The target was human FERM and PDZ domain-containing protein 2 (FRMPD2).

Target sequence: RDLCVVLLNGQHLEVKCDVESTVGAVFNAVTSFANLEELTYFGLAYMKSKEFFFLDSETRLCKIAPEGWREQPQKTSMNTFTLFLRIKFFVSHYGLLQHSLTRHQFYLQLRKDILEERLYCNEEILLQLGVLALQAEFGNYPKEQVESKPYFHVEDYIPASLIERMTALRVQVEVSEMHRLSSALWGEDAELKFLRVTQQLPEYGVLVHQVFSEKRRPEEEMALGICAKGVIVYEVKNNSRIAMLRFQWRETGKISTYQKKFTITSSVTGKKHTFVTDSAKTSKYLLDLCSAQHGFNAQMG

Starting nanobody, numbered sequentially rather than by an antibody scheme: EVQLVESGGGLVQPGGSLTLSCAASGFTFSDYALAWYRQAPGKKRELVAGITSGGSTVYMDSVKGRFTISRDNAKNSVYLQMNSLRAEDTAVYYCAKEFGYDILTGEYYFDYWGQGTLVTVSS

A model of the two together, with the target as the first chain:
Amino acid sequence: RDLCVVLLNGQHLEVKCDVESTVGAVFNAVTSFANLEELTYFGLAYMKSKEFFFLDSETRLCKIAPEGWREQPQKTSMNTFTLFLRIKFFVSHYGLLQHSLTRHQFYLQLRKDILEERLYCNEEILLQLGVLALQAEFGNYPKEQVESKPYFHVEDYIPASLIERMTALRVQVEVSEMHRLSSALWGEDAELKFLRVTQQLPEYGVLVHQVFSEKRRPEEEMALGICAKGVIVYEVKNNSRIAMLRFQWRETGKISTYQKKFTITSSVTGKKHTFVTDSAKTSKYLLDLCSAQHGFNAQMG
Amino acid sequence: EVQLVESGGGLVQPGGSLTLSCAASGFTFSDYALAWYRQAPGKKRELVAGITSGGSTVYMDSVKGRFTISRDNAKNSVYLQMNSLRAEDTAVYYCAKEFGYDILTGEYYFDYWGQGTLVTVSS
């Protein structure tokens, strides 16, 4: 059987596996292909409704594959099975990463998350990050560049929402001028500065999942951000999220689930905060994600 | 609507064997860890054995090598095979379902209990 794994560099890797193969077997094959040595930060995920859901290594592929994948040994248009190699655990400082290839993977994912608007920041920082990505790829501003001629596609460096607000021409002009005026910085050094900027963002390393308020009918859209530091509760309006509550692990007593409900109990106030998910599997997943992130935080001290 | 129903208890001689069963309903059985607990007269309830959704097992020290926990996801059932039974194994045995995660202990914890099934080991 065939499945596709999307790597952070955009490469689509075809993986041959048995029907009884596990996620762990695929993960090992993919990370070996990519020459990754620091594996603890990574996982395989599937995408549902623009959200990534990480898989346990012992999970059998047939349990999560699309219909028809088991019965048909060859790929068809109706049974394409795609997984994503993603970073699940984000270190607080890129200096904790021992291998340059690992830091490059963090850069690739953070850049992709900025462009796909999973990681938010203000307009000034978005432009700065775009220039850093240009420097990482092209180095210094091209010496023989005519000022009005494009040497890059704006959509590869700046999120679509900012391009819409400023126009593509204005974005091109401003990013080019900032690139021209930037100090000499290229390759890995530019990537490291990109990492330094992004690791300061409030939502750095936060895995965001849609939930709904228990209190409203129809349910008010909310989101949970789960990360090494704890859990963030967001209210979602007009495709924008606003942090309403923050639970550091020290402020969290117990996390529980019942059917579609996910409940966090504050150890400070004793109050319970309950959210509705789209399924019992999602509420269980969020519980397990909290357990995993809490464990990672303990390891980092 | 979570229901756990234990069965298989009874009177057995020291050295004998019993198999306990727990039929589960009201949740997606294959997604959760299950456990057997027991409570002897005058004692606190204690964990006997646990099994994760992936099949990994844990046992209290006094039952290792004698008891085996297993699950059958097709039948929504968890089992406890008890061999080489001793008088101190006499207790009411309860089946329990994973409920949550405790930040203070860093461990998953169990809730939702059946009515229990009595195991008596005596001559």
């Amino acid at each position: 059987r065939d499945l596709c794994v999307v790597l952070l560099n955009g490469q689509h890797l075809e993986v041959k596996c048995d029907v009884e193969s596990t996620v762990g077997a695929v993960f090992n094959a993919v990370t070996s292909f990519a020459n990754l040595e620091e594996l603890t930060y990574f996982g395989l995920a599937y995408m549902k409704s623009k959200e990534f859901f990480f898989l346990d290594s012992e999970t059998r592929l047939c349990k999560i594959a699309p219909e028809g994948w088991r019965e048909q040994p060859q790929k068809t248009s109706m049974n394409t099975f795609t997984l994503f190699l993603r970073i699940k655990f984000f270190v607080s400082h890129y200096g904790l990463l021992q291998h340059s290839l690992t830091r490059h993977q963090f850069y690739l994912q953070l850049r992709k998350d900025i462009l796909e608007e999973r990681l938010y920041c203000n307009e000034e920082i978005l432009l700065q990050l775009g220039v850093l990505a240009l420097q990482a790829e092209f180095g210094n501003y091209p010496k023989e560049q005519v000022e009005s001629k494009p040497y890059f596609h704006v959509e590869d460096y700046i999120p679509a929402s900012l391009i819409e607000r400023m126009t593509a021409l204005r974005v091109q002009v401003e990013v080019s001028e900032m690139h021209r005026l930037s100090s000499a910085l290229w390759g890995e050094d530019a990537e490291l500065k990109f990492l330094r900027v992004t690791q300061q963002l409030p939502e750095y390393g936060v895995l965001v999942h849609q939930v709904f308020s228990e209190k409203r009918r129809p349910e008010e859209e909310m989101a949970l951000g789960i990360c090494a530091k704890g859990v963030i509760v967001y209210e979602v309006k007009n495709n924008s999220r606003i942090a309403m509550l923050r639970f550091q692990w020290r402020e969290t007593g117990k996390i529980s689930t019942y059917q579609k409900k996910f409940t966090i109990t504050s150890s400070v106030t004793g109050k319970k905060h309950t959210f509705v998910t789209d399924s019992a599997k999602t509420s269980k997943y969020l519980l397990d994600l909290c357990s995993a992130q809490h464990g990672f935080n303990a390891q980092m001290g | 609507e979570v229901q756990l129903v234990e069965s298989g208890g009874g009177l057995v001689q020291p050295g004998g064997s019993l198999t306990l069963s727990c039929a589960a309903s009201g949740f997606t059985f294959s997604d959760y860890a299950l456990a057997w607990y027991r409570q002897a007269p005058g004692k606190k309830r204690e964990l006997v054995a646990g099994i994760t959704s992936g099949g990994s097992t844990v046992y209290m020290d006094s039952v290792k090598g004698r008891f085996t926990i297993s699950r059958d996801n097709a039948k929504n059932s968890v089992y406890l095979q008890m061999n080489s039974l001793r008088a101190e194994d006499t207790a009411v045995y309860y089946c329990a379902k994973e409920f949550g995660y405790d930040i203070l202990t860093g461990e998953y914890y169990f809730d939702y209990w059946g009515q229990g099934t009595l195991v008596t080991v005596s001559s």

All structures and outcomes here were computed, so they reflect predictions rather than measured affinities.

The I103Y mutant of the starting binder was predicted to lose much of its affinity. In the binder's CDR3, Ile103 had nestled against target Trp249, Thr252, Gly253 and His294, with a main-chain hydrogen bond to Gly253. With tyrosine there, the complex could not be modelled reliably. The larger ring and its polar hydroxyl probably did not suit the space, and the starting design remained the reference.

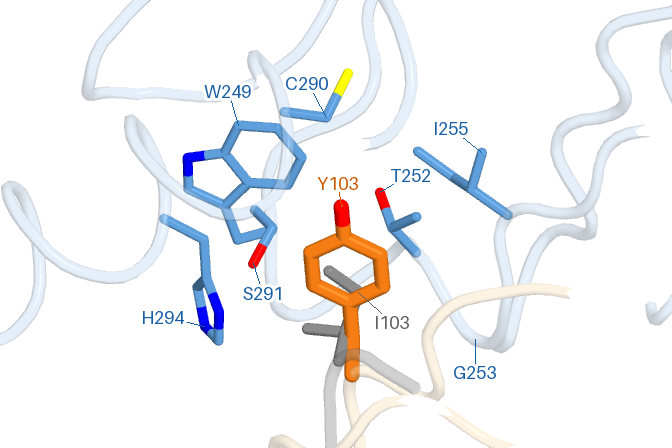
I103Y near target Trp249, Thr252, Gly253 and His294, with the old side chain gray, the new one orange and target residues blue. The close-ups each come from a single predicted structure, whose polar contacts are dashed; the text follows the consensus of the predictions, so the two can differ.

The model suggested that Y101T+I103S+E107T left affinity lower than before. Binder Tyr101 had lain against the target's helical Leu287, Ser291 and His294, hydrogen bonding to the histidine. In the mutant's altered pose, Thr101 made only backbone bonds, to target Ile255 and Thr257, and Ser103 moved over to target Thr257 and Tyr258. Binder position 107 had no lasting contact in either form. Shrinking two large side chains plausibly cost the loop its hydrophobic grip.

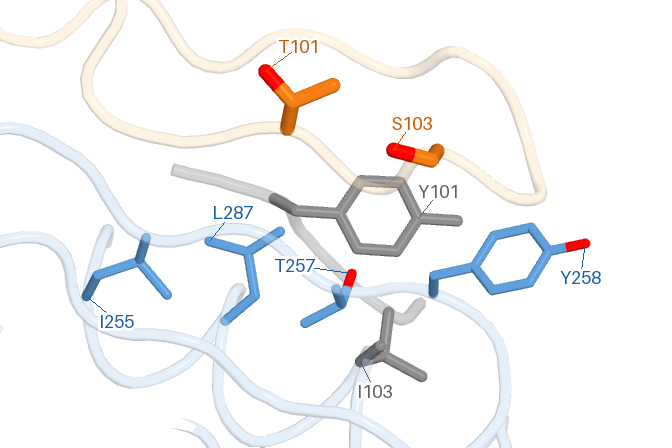
Y101T and I103S with target Ile255, Thr257, Tyr258 and Leu287, the old binder overlaid on the new pose.

When the binder carried L104F+E107T, its predicted affinity held steady. CDR3 residue 104 only grazed target Gly253, whether leucine or phenylalanine, and residue 107 again found no regular partner. The aromatic ring apparently had little surface to cover, and neither mutation was kept.

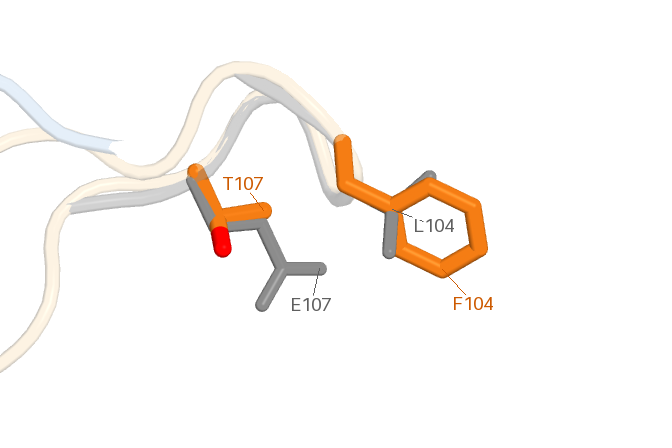
L104F and E107T, with no target residue near enough to draw.

Introduced into the reference, I103S+L104F+E107T was a major setback for predicted binding. No dependable pose emerged, so new contacts could not be assigned. This mutant differed from the previous, neutral one only by I103S, which pointed to that mutation. A small polar serine presumably could not replace isoleucine against target Trp249 and His294.

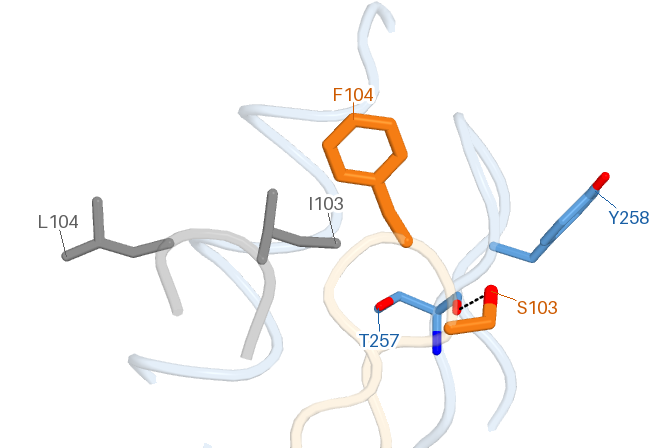
I103S and L104F with target Thr257 and Tyr258, the old binder overlaid on the new pose.

The F99T mutant gained predicted affinity. In CDR3, Phe99 had rested on Ser256 of a target strand while its backbone hydrogen bonded to that of Thr257. Thr99 gave up the side-chain contact but kept the backbone bond. The contacts alone did not explain the gain, though a β-branched threonine favors an extended backbone and may have suited pairing with the strand. This mutant became the reference.

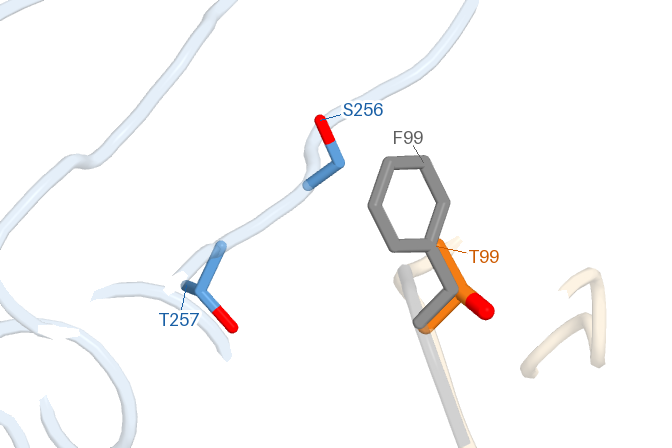
F99T beside target Ser256 and Thr257.

According to the model, T99F+I103S left affinity far below that of the new reference. The pose changed: binder residue 99 left target Thr257 and, as phenylalanine, settled among target Trp249, Ile255, Cys290, Ser291 and His294, partly where Ile103 had been. Binder Ser103 shifted to target Thr257 and Tyr258. Since Phe99 had not sat there in the starting design, removing the isoleucine seemed to have vacated a hydrophobic site that the ring could fill only by repositioning the loop.

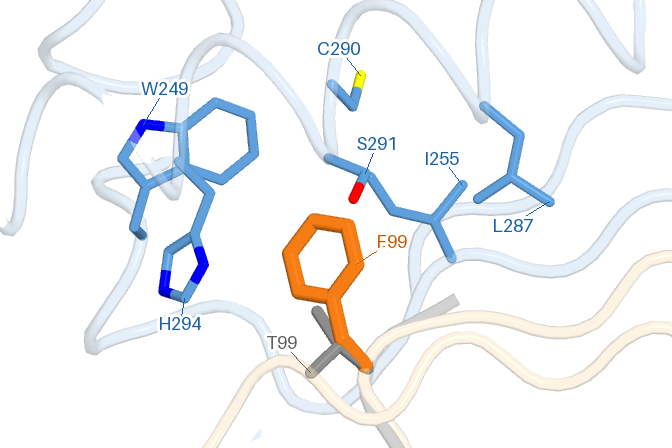
T99F among target Trp249, Ile255, Cys290 and His294, the old binder overlaid on the new pose.

With D31E+T99F+I103S, the binder's computed affinity fell. Phe99 again occupied the site by target Trp249, and Ser103 hydrogen bonded to target Thr257. In CDR1, Asp31 had brushed target Lys281 and Lys284, whereas Glu31 brushed Lys254. The loss was milder than without D31E, but so faint a contact did not explain why.

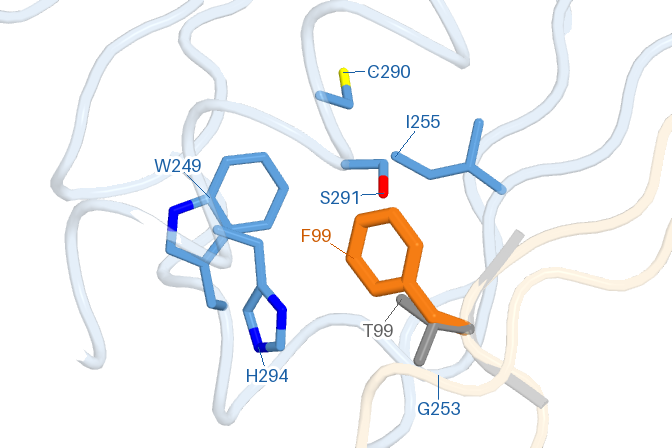
T99F with target Trp249, Gly253, Ile255 and His294, the old binder overlaid on the new pose.

T99F+I103S+Y108V was a severe setback for modelled binding. Binder Phe99 and Ser103 took up the same displaced positions. In CDR3, Tyr108 had leaned on target Leu287 and Ser291 and hydrogen bonded to Asp288 and Ser291, while Val108, shorter and without a hydroxyl, made no persistent contact. Its own cost was unclear, because the other two mutations had already produced a large loss.

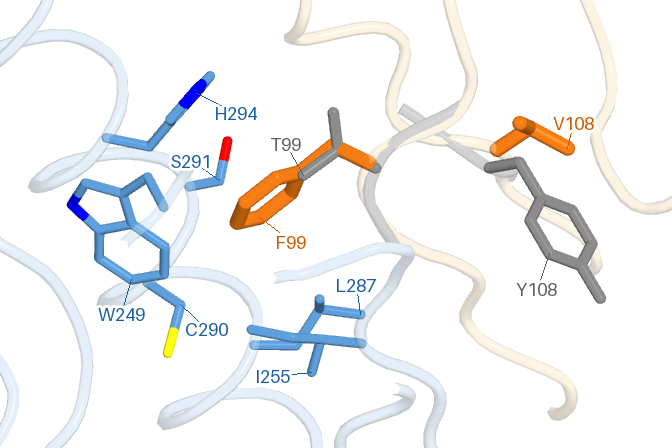
T99F and Y108V with target Trp249, Leu287, Ser291 and His294, the old binder overlaid on the new pose.

The T99F+I103S+E107S mutant lost a great deal of predicted affinity. Once more Phe99 moved beside target Trp249 and His294, and Ser103 moved to target Thr257. Binder residue 107 did not engage the target as glutamate or serine, so removing its charge evidently offered no rescue. The F99T design stayed the reference.

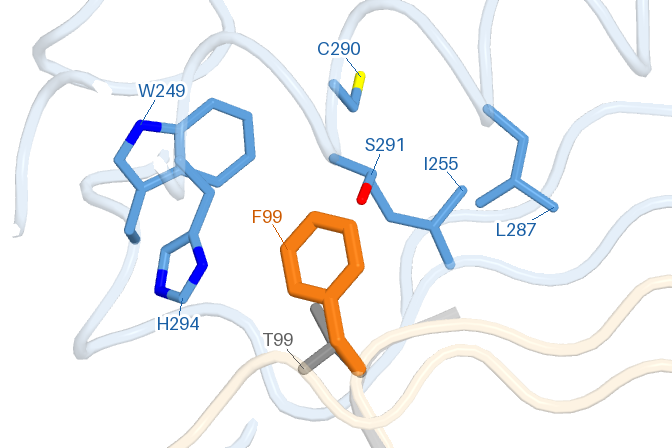
T99F near target Trp249, Ile255, Leu287 and His294, the old binder overlaid on the new pose.

The model suggested that T28D left affinity slightly higher than before. Thr28, in CDR1, had made no consistent contact, whereas Asp28 just reached Lys281 on a target helix. A carboxylate near that lysine may have added a weak electrostatic attraction, in keeping with the small gain. T28D joined F99T in the reference.

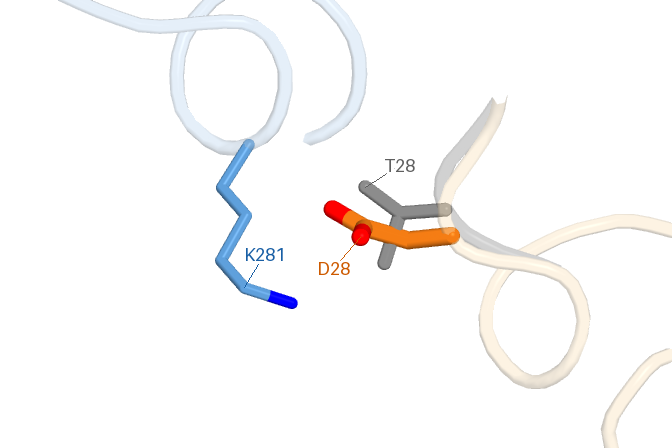
T28D beside target Lys281.

When the binder carried A33R+E107T, its predicted affinity rose slightly. Ala33 in CDR1 had had no stable partner, but Arg33 formed a salt bridge with target Asp288, while also approaching the like-charged Lys284. Binder residue 107 still lacked any steady contact. Elsewhere, binder Ser56 gained a hydrogen bond to target Glu58, binder Glu98 packed against target Lys284, and binder Tyr108 lost its hydrogen bond to target Ser291. The new salt bridge, partly offset by repulsion, was a plausible source of the gain, although A33R was not tested alone. Both mutations entered the reference.

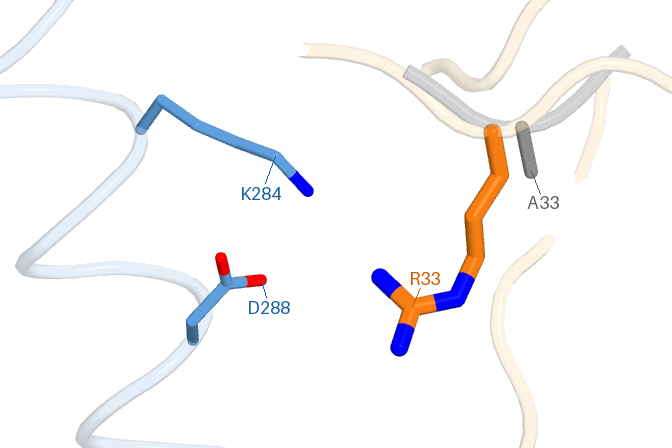
A33R with target Lys284 and Asp288.

Introduced into this reference, T99Q+Y109L was a large setback for computed binding. Gln99 kept the backbone bond to target Thr257, and Leu109, also in CDR3, lay against target Lys254 as the tyrosine had. Binder Asp102 lost its contact with that lysine, while new backbone hydrogen bonds linked binder Ser30 to target Lys63 and binder Gly54 and Gly55 to target Glu58. These contacts did not account for so large a drop. Losing β-branching at 99 or the aromatic face at 109 might have mattered, but the two could not be separated.

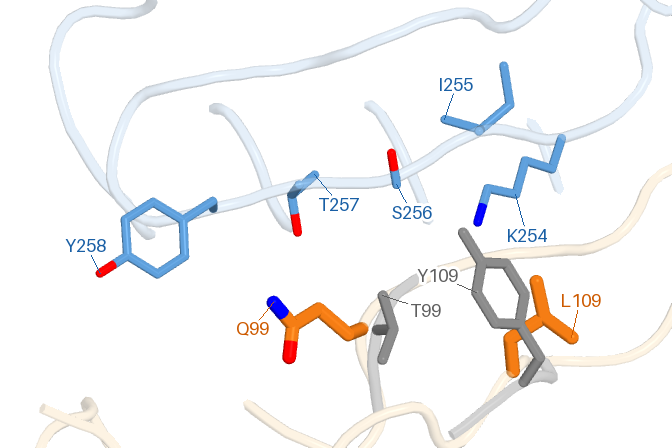
T99Q and Y109L along target Lys254 to Tyr258.

The R33A+T99F+I103S mutant was predicted to lose affinity heavily. Returning binder residue 33 to alanine removed the salt bridge to target Asp288. The pose again rearranged, with Phe99 beside target Trp249 and Ser103 bonded to target Thr257. That recurring shift was probably more important than the lost salt bridge, whose arrival had accompanied only a slight gain.

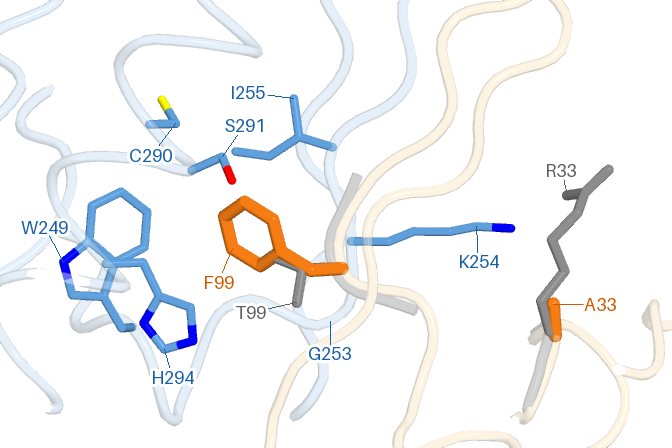
T99F and R33A with target Trp249, Ile255, Ser291 and His294, the old binder overlaid on the new pose.

The model indicated that G50A+L104E left affinity about where it was. Residue 50, in CDR2, did not engage the target before or after, and Glu104 skimmed target Gly253 as leucine had. Elsewhere, binder Asp28 gained a salt bridge to target Lys281, Tyr108 regained its bond to target Ser291, and Tyr112 met target Tyr258. Against this, binder Ser56 lost its bond to target Glu58, and Glu98 its packing against target Lys284. These shifts may have cancelled out, and the reference was unchanged.

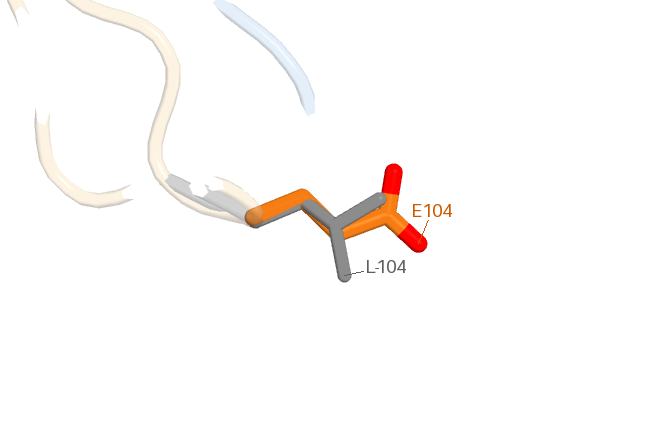
L104E, with no target residue within drawing range.

With D28T+E98M+L104E, the binder's predicted affinity fell sharply. Glu98 in CDR3 had formed a salt bridge with target Lys284, despite lying near the like-charged Asp288. Met98 touched target Lys284 and Leu287 but could not pair charges. Binder residue 28 lost its glancing contact with target Ala280, and Glu104 only skimmed target Gly253. Binder Asp31 also lost its salt bridge to target Lys281, though Tyr108 recovered its bond to target Ser291. Removing two acidic groups near the target's lysines was the likeliest cause, but E98M was not isolated.

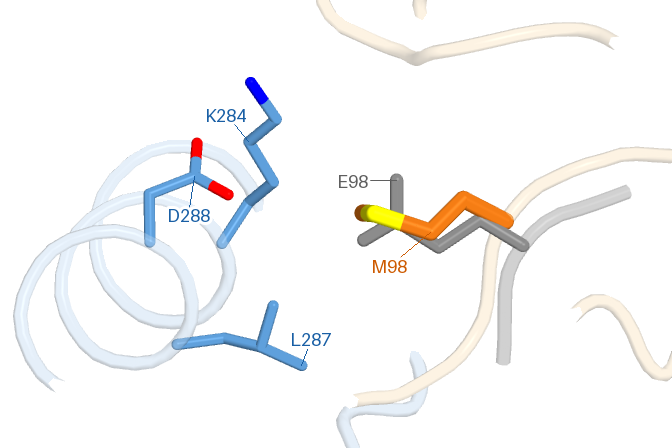
E98M with target Lys284, Leu287 and Asp288.

The best design was the last reference, T28D+A33R+F99T+E107T. It had a confidently modelled interface and was predicted to bind far better than the starting nanobody.

Final sequence: EVQLVESGGGLVQPGGSLTLSCAASGFDFSDYRLAWYRQAPGKKRELVAGITSGGSTVYMDSVKGRFTISRDNAKNSVYLQMNSLRAEDTAVYYCAKETGYDILTGTYYFDYWGQGTLVTVSS

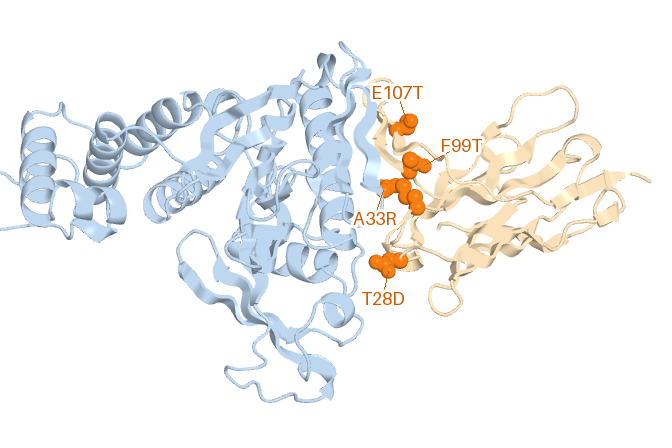
The whole final complex, with the target pale blue, the binder pale orange and side chains that differ from the start as orange spheres.

Overall, the predictions favored a CDR3 that paired its backbone with the target strand from Gly253 to Thr257, through binder positions 99, 101 and 103. They favored isoleucine at 103, against target Trp249 and His294, and threonine over phenylalanine at 99. Binder Tyr101 and Tyr108 covered the target helix around Leu287 and Ser291, and Tyr109 lay against target Lys254, though each was replaced only alongside other mutations. Around this core, the preferred designs matched the target's charges, with acidic residues at binder positions 28, 31 and 98 near target Lys281 and Lys284, and arginine at 33 facing target Asp288. Binder positions 50, 104 and 107 appeared to tolerate the substitutions tried. The clearest things to avoid were serine or tyrosine at 103, followed by combinations that removed the interface tyrosines or the negative charge at 98.